The binder covers a patch of bacterial S-adenosylmethionine decarboxylase proenzyme where two helices, neighbouring loops and a strand meet, presenting a phenylalanine among charged side chains. The binder is a 76-residue helical miniprotein.

Target sequence: MTQPIPSAISPSEVVVPPTGIEWIIDAHGCDQNRLREADRLVALCRDVIGDLGLNVVGQPQVHVFPAPGGVTAVYLLSESHLTLHTYPEYGTATFNLYCCRTRPDWPWRQELTRRLDAFQVSIRSLQRGLAPGSSVAEPLATKRGQR

Starting binder: GDRVRRTREEVYEQVKDDPGLYKVFTAFMAGYEAAEREDRQGIREAFARRIRRDHPDDRPLLRAVDRLVAALAAAN

Here is the predicted structure of the unmutated complex.
């Protein structure tokens, strides 16, 4: 944790800075079989990208691991990127979504529970490109910073 | 309250000797307790769905799970 503000993702409280914000999503207690199914995971990523109005550049790179299985996927987007890596042996799925602009929230908790049978979903965000000691930007002059 | 505690103990008795099941149960309870109220219904449904798929003929287990899920829903 390098932020003076707690680094939990709170979609309604996040102010996206000009240089970008990285969303970090971890799902735990997932169904092992679903974490091995590349088609399911690709469909999930497609829905994230489409619902957020993002555009894929080229083809995604998708790799399915031999036993115990797992999938890694990397999507180059016109202004950002999305990555996924699953660990069926641990019931864990991890996502990184970098965005350069303000985005509507995606219903990660609801969808990962529905699609992957996740029992727990952690969503965090990190501002990128901040100078040391900077605070999270706020609309207009409502906060004088925490320096 | 007491209903959640009793039904949780009923599920524990069904899963304690199966390491894989025990891990699923404890992960469910930990995730459920940490979740926001609005997310809990989906988590209850995911748990029940997994147990029915993986243990379709284990009637004592399925009954215990159904009772726990109902108690959690009522307490939510």
């Amino acid at each position: 944790m390098t932020q003076p503000i707690p680094s939990a993702i709170s979609p309604s409280e996040v102010v996206v800075p000009p240089t970008g914000i990285e969303w970090i999503i971890d799902a735990h207690g997932c169904d092992q079989n679903r974490l091995r199914e590349a088609d399911r995971l690709v469909a999930l990523c497609r829905d994230v990208i489409g619902d957020l109005g993002l555009n894929v550049v080229g083809q995604p790179q998708v790799h399915v691991f031999p036993a115990p299985g797992g999938v890694t996927a990397v999507y180059l987007l016109s202004e950002s990127h999305l990555t996924l890596h699953t660990y069926p042996e641990y019931g864990t799925a991890t996502f990184n979504l970098y965005c350069c602009r303000t985005r509507p929230d995606w219903p990660w908790r609801q969808e990962l529970t529905r699609r992957l049978d996740a029992f727990q979903v952690s969503i965090r965000s990190l501002q990128r490109g901040l100078a040391p000691g900077s605070s999270v930007a706020e609309p207009l002059a409502t906060k004088r910073g925490q320096r | 309250g007491d209903r959640v505690r009793r039904t949780r103990e009923e599920v524990y008795e069904q899963v304690k000797d199966d390491p894989g099941l025990y891990k699923v149960f404890t992960a469910f309870m930990a995730g459920y307790e940490a979740a926001e109220r609005e997310d809990r219904q989906g988590i209850r449904e995911a748990f029940a769905r997994r147990i029915r798929r993986d243990h379709p003929d284990d009637r004592p287990l399925l009954r215990a799970v159904d009772r726990l899920v109902a108690a959690l829903a009522a307490a939510n």

Every structure and binding effect described here is predicted by computer, not measured. Each round mutates the incumbent, meaning the best binder so far, and is judged against it. All mutations are in the binder.

## Round 1

Q: What do Asp17Gly and Tyr22Val do to predicted binding?

A: They strengthen it, and both are carried forward. Neither loop position 17 nor position 22 in helix 2 touches the target steadily, before or after. Contacts do not explain the gain, and neither mutation can be credited alone.

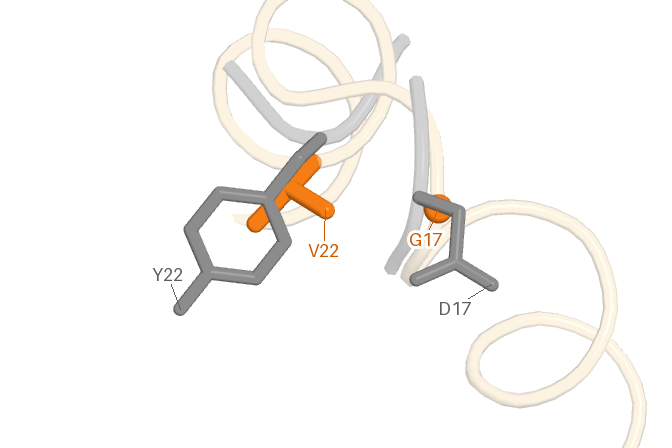
Asp17Gly and Tyr22Val, with old side chains gray and new ones orange; target residues, blue in these close-ups, are too distant to appear. In every panel, a dashed line is a polar contact in that particular model; some don't hold up in repeat predictions, and the text doesn't count them.

## Round 2

Q: Suppose Glu36Tyr, Glu38Tyr and Ala46Tyr go in. Would that be an upgrade?

A: No, a large predicted downgrade, with no reliable placement on the target. The glutamates have no steady target contact, but Ala46 in helix 3 rests against target Asp117. A tyrosine may not fit there, though the other mutations could also contribute.

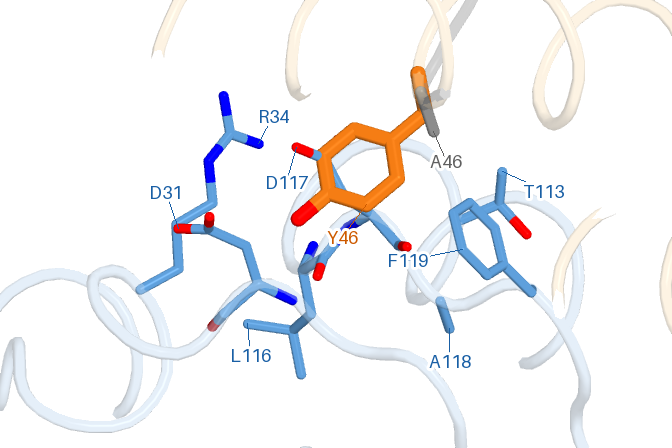
Ala46Tyr laid onto the earlier pose, near target Asp117, Ala118 and Phe119.

## Round 3

Q: Are Ile43Asp, Arg50Gln and Arg53His worth making?

A: Probably not; binding is predicted to fall sharply, and the pose becomes uncertain. In the incumbent's helix 3, Ile43 lies against target Phe119, Arg50 hydrogen-bonds to the backbone of target Gly29 and Asp117, and Arg53 forms a salt bridge with target Asp31. Putting an acid beside the ring and removing positive charge near the aspartates could each be costly.

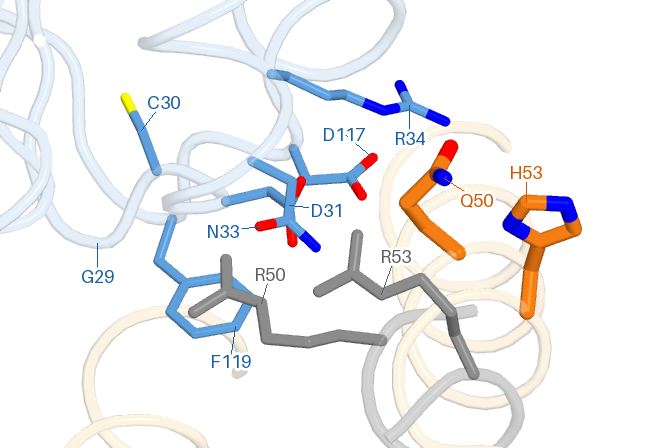
Arg50Gln and Arg53His laid onto the earlier pose, near target Gly29, Asp31 and Asp117.

## Round 4

Q: What does Val24Leu do to the predicted strength of the complex?

A: It strengthens it, and Leu24 joins the incumbent. Valine in helix 2 touches target Phe119; the longer leucine also reaches target Gly29, plausibly filling the space better. The binder shifts, bringing its Lys23, Ala27 and Ala46 against target Tyr90, His28 and Phe119 respectively. Binder Ala46 and Arg49 let go of target Asp117, and Arg49 escapes the like charge of target Arg34.

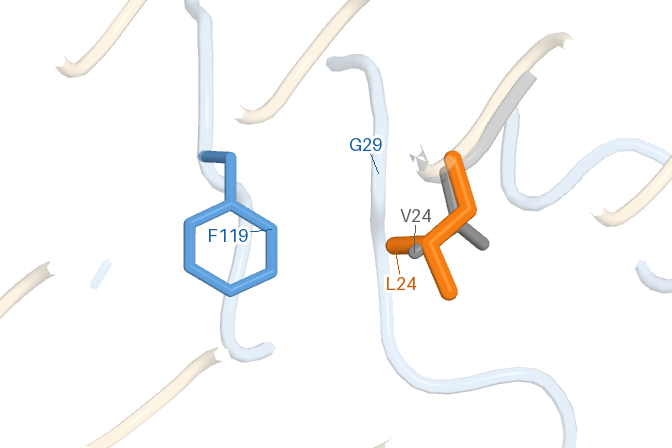
Val24Leu beside target Gly29 and Phe119, with the old binder laid onto the new pose.

## Round 5

Q: What does Ala27Ser do to predicted binding?

A: It weakens it greatly. Ala27 in helix 2 sits against target His28, whereas the serine only grazes target Gly29 and Phe119. In this setting, the more polar side chain seems to give up packing without finding a hydrogen bond in return.

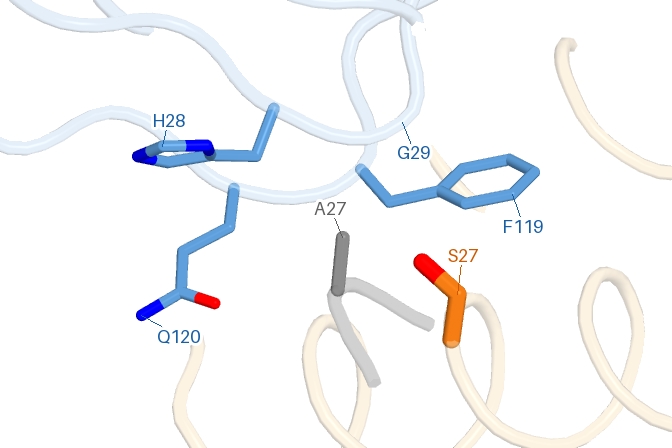
Ala27Ser near target His28, Gly29, Phe119 and Gln120.

## Round 6

Q: Would swapping in Arg5Glu be an upgrade?

A: No, a steep downgrade is predicted. Position 5 in helix 1 has no steady target contact with either charge. Yet the binder moves, and its Lys23, Leu24 and Ala27 lose target Tyr90, Gly29 and His28, the helix 2 contacts gained in round 4. The effect is presumably indirect.

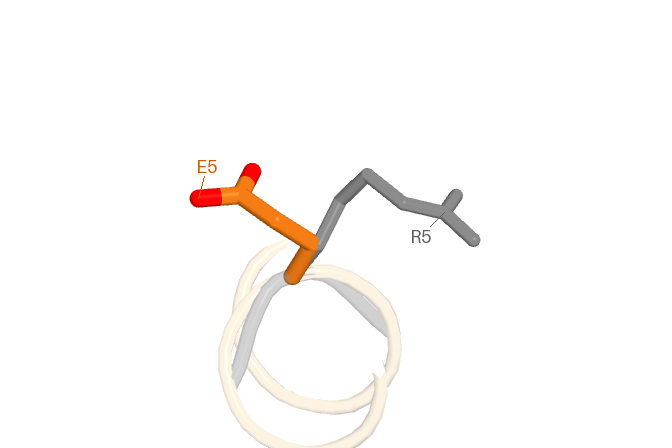
Arg5Glu, with the old binder laid onto the new pose and no target residue close enough to draw.

## Round 7

Q: How about Glu9Ala? Is it worth it?

A: Probably not; a large loss of binding is expected. Neither side chain at this helix 1 position engages the target. The pose shifts and sheds the same helix 2 contacts, although binder Asp39 gains a hydrogen bond to target Gln110. The contacts do not show why it moves.

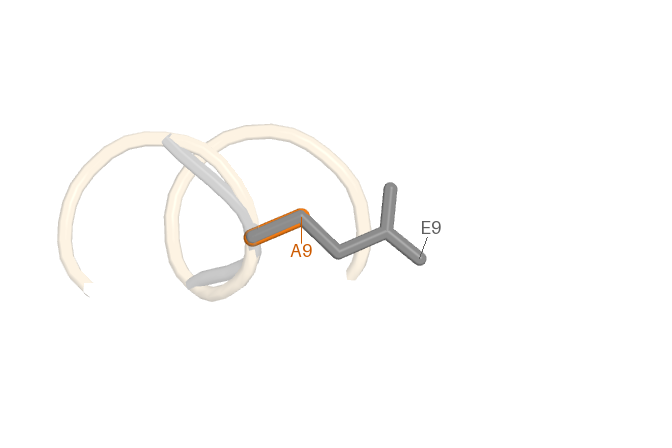
Glu9Ala, with the old binder laid onto the new pose and no target residue within drawing range.

## Round 8

Q: What does Ala30Pro do to the modelled strength of the complex?

A: It weakens it considerably. Ala30 brushes target Gln120, while proline makes no steady contact. Proline lacks the backbone hydrogen a helix relies on and may distort helix 2, which again loses target Tyr90, Gly29 and His28.

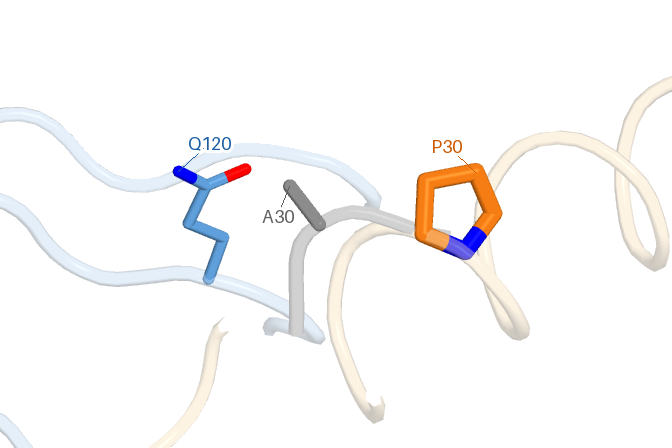
Ala30Pro near target Gln120.

## Round 9

Q: What does Leu24Trp do to predicted binding?

A: It weakens it severely, leaving no dependable pose. Leucine fits against target Gly29 and Phe119, where tryptophan's rigid double ring is probably too bulky. Together with round 4, this suggests a space that suits a medium-sized hydrophobic side chain.

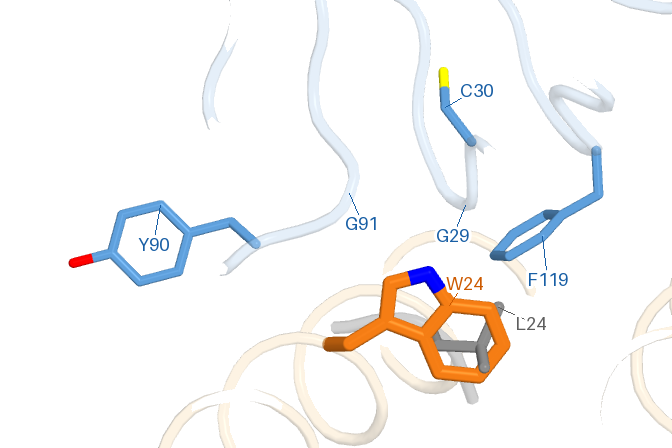
Leu24Trp among target Gly29, Cys30, Tyr90, Gly91 and Phe119.

## Round 10

Q: Suppose Lys23Tyr, Phe47Ile and Arg50Glu go in together. An upgrade?

A: No, a major predicted downgrade, and the binder cannot be placed with confidence. In the incumbent, Lys23 touches target Tyr90, Phe47 meets target Phe119, and Arg50 hydrogen-bonds to the backbone of target Gly29, Cys30 and Asp117. Glutamate cannot donate those bonds and brings negative charge near target Asp31, making it a plausible but unproven culprit.

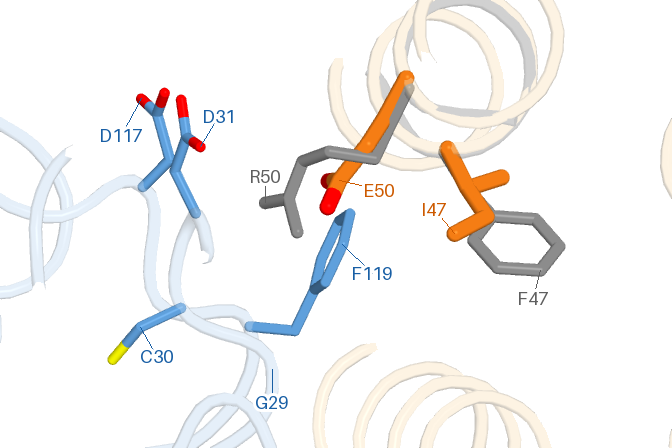
Arg50Glu and Phe47Ile laid onto the earlier pose, near target Gly29, Cys30, Asp31, Asp117 and Phe119.

## Round 11

Q: Is Ala27Ser with Leu68Val worth trying?

A: Probably not; binding is predicted to fall. This time serine keeps alanine's contact with target His28, and position 68 in helix 4 stays clear of the target. As the pose shifts, target Phe119 loses binder Ala46 and gains binder Arg50. The contacts give no clear reason for the decline.

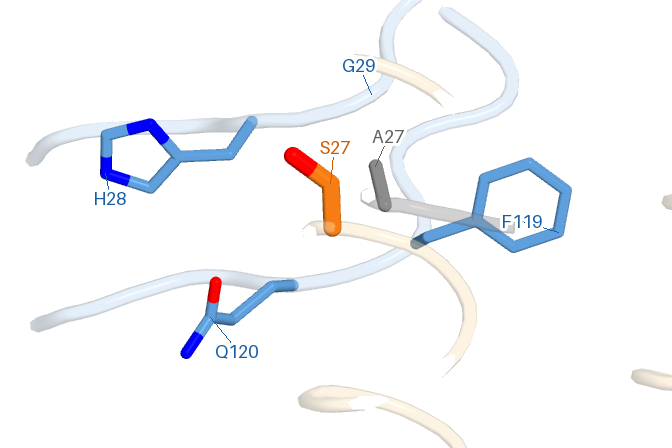
Ala27Ser beside target His28, Gly29, Phe119 and Gln120.

## Round 12

Q: What does Arg50Lys do to the computed strength of the complex?

A: It weakens it drastically, and no trustworthy pose emerges. Arginine lies against target Asp31 while its broad, flat tip bonds to the backbone of target Gly29, Cys30 and Asp117. Lysine keeps the charge but probably cannot span those acceptors, so charge alone appears insufficient.

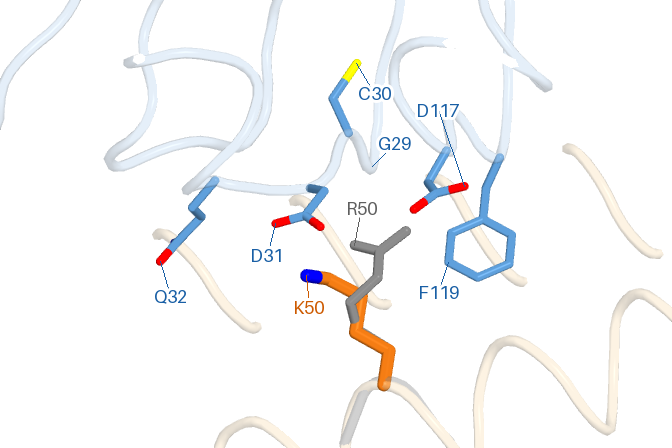
Arg50Lys laid onto the earlier pose, near target Gly29, Cys30, Asp31 and Asp117.

## Round 13

Q: What does Phe47Tyr do to predicted binding?

A: It weakens it substantially. Both rings contact target Phe119 from helix 3, but the added hydroxyl may be hard to accommodate in hydrophobic surroundings. The binder shifts off target Tyr90, Gly29 and His28, and new contacts from its Asp39 to target Arg109 and Gln110 apparently do not compensate.

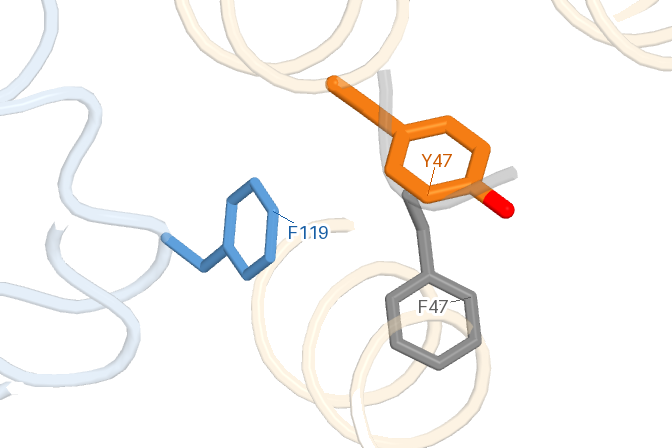
Phe47Tyr against target Phe119.

## Round 14

Q: Would Ala46Ser plus Arg53Ala be an upgrade?

A: No, a large downgrade is expected. Ser46 keeps the contact with target Phe119 and adds a hydrogen bond to target Asp117. However, Ala53 cannot form arginine's salt bridge to target Asp31, and binder Arg50 stops resting on that aspartate. Losing hold of it may outweigh the new bond, though neither mutation is tested alone.

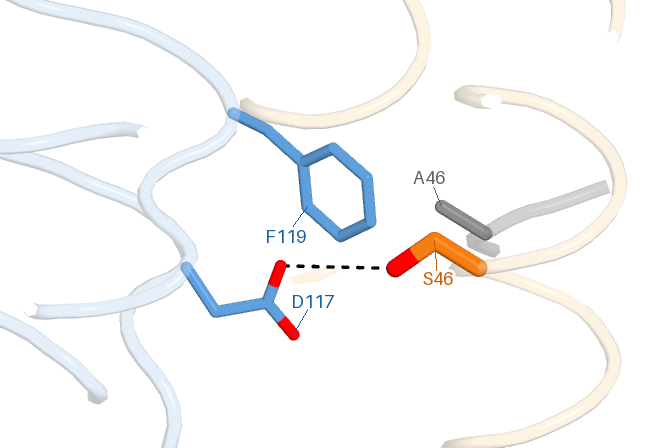
Ala46Ser near target Asp117 and Phe119.

## Round 15

Q: What about Lys23Met and Phe28Ile? Are they worth it?

A: Probably not; a drop in binding is predicted. Both helix 2 positions keep their partners, target Tyr90 and Phe119 respectively. Binder Phe47 loses target Phe119, however, even as binder Arg50 gains that ring and a salt bridge to target Asp117. The smaller, branched isoleucine may unsettle the aromatic cluster, but its effect cannot be separated from methionine's.

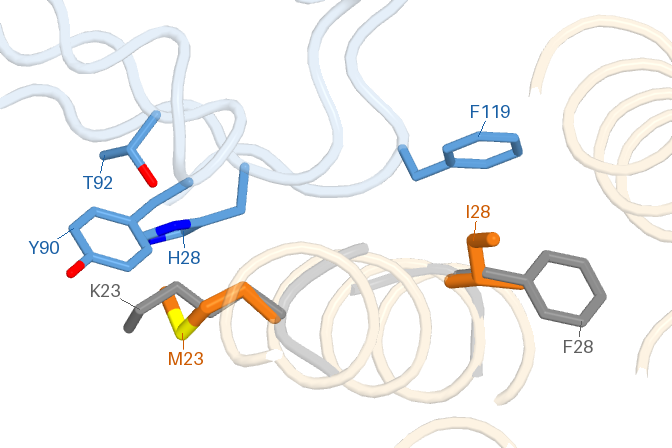
Lys23Met and Phe28Ile near target His28, Tyr90, Thr92 and Phe119.

## Round 16

Q: What do Tyr12Arg, Ala27Ser and Asp54Tyr do to the predicted strength of the complex?

A: They strengthen it, and all three enter the incumbent. Asp54 in helix 3 has no steady target contact, whereas Tyr54 lies against target Asp31 and hydrogen-bonds to it and to target Asn33. Position 27 moves from target His28 to Phe119, and position 12 in helix 1 stays out of contact. The pose shifts, giving up target Tyr90 while binder Asp39 reaches target Arg109.

Tyrosine's reach and hydroxyl offer an appealing explanation, especially as Ala27Ser fares poorly in rounds 5 and 11, but no mutation here can claim sole credit. Evidently the helix 2 contacts from round 4 are not indispensable.

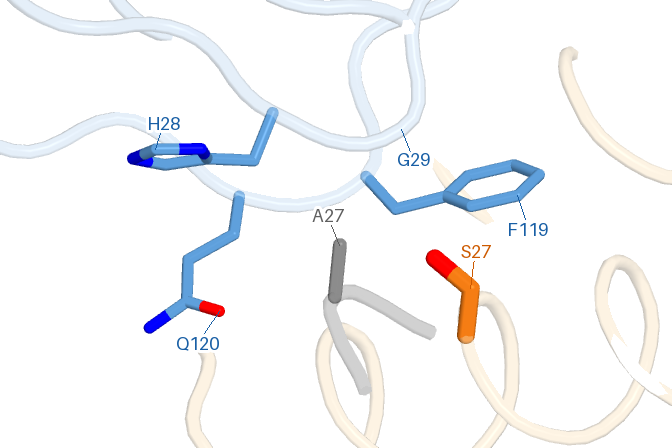
Ala27Ser with target His28, Gly29, Phe119 and Gln120.

## Round 17

Q: What do Gly1Ser, Ala30Pro and Arg52Asp do to predicted binding?

A: They weaken it greatly, so the incumbent stands. None of these positions, at the chain's start and in helices 2 and 3, contacts the target steadily before or after. Contacts leave the loss unexplained, although round 8 makes the proline a suspect.

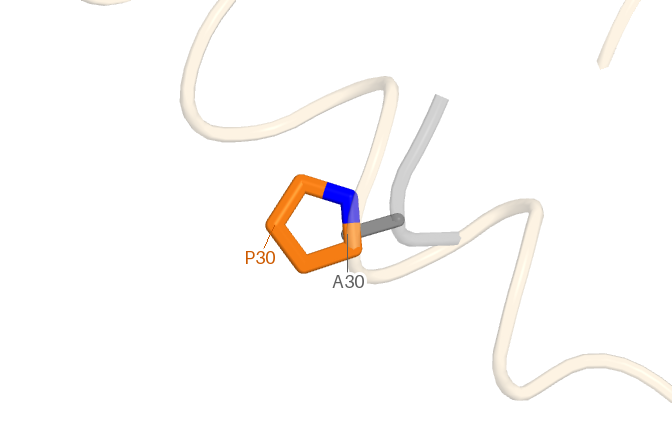
Ala30Pro, with no target residue near enough to draw.

## The resulting design

The best design overall comes from round 16 and carries Tyr12Arg, Asp17Gly, Tyr22Val, Val24Leu, Ala27Ser and Asp54Tyr. It is predicted to bind far better than the starting binder, with a confidently modelled interface.

Final binder: GDRVRRTREEVREQVKGDPGLVKLFTSFMAGYEAAEREDRQGIREAFARRIRRYHPDDRPLLRAVDRLVAALAAAN

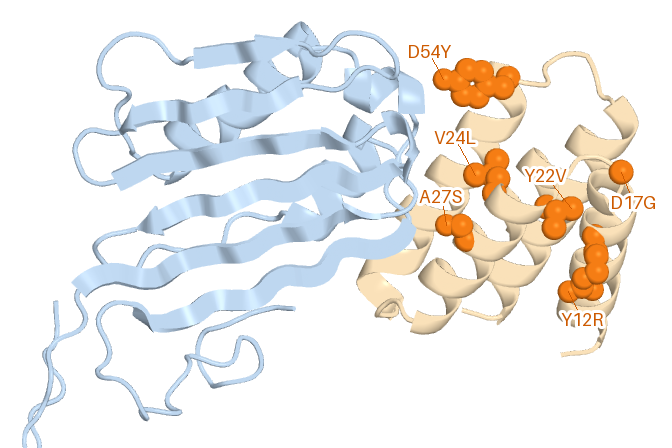
The final complex, with the target pale blue, the binder pale orange and side chains that differ from the start as orange spheres.

## What this target wants

The predictions favor a mostly hydrophobic cradle for target Phe119, built from binder Leu24, Phe28, Ile43 and Phe47, with a small residue at 27. Leucine outperforms valine and tryptophan at 24, and phenylalanine outperforms tyrosine at 47. Serine at 27 appears acceptable only in some contexts.

Around that core, they favor polar side chains with reach. Binder Arg50 bonds to the backbone of target Gly29 and Asp117, and every design replacing it loses a reliable pose. Binder Arg53 pairs with target Asp31 and Asp117, Arg49 with target Asp117, and Tyr54 with target Asp31 and Asn33. Binder Ala46 fits against target Asp117, while binder Asp39 engages target Arg109 and Gln110.

The predictions argue against crowding the cradle, stripping arginines from the acidic patch or putting proline in helix 2. They also favor keeping binder Arg5 and Glu9, a reminder that positions away from the target are not automatically free to change.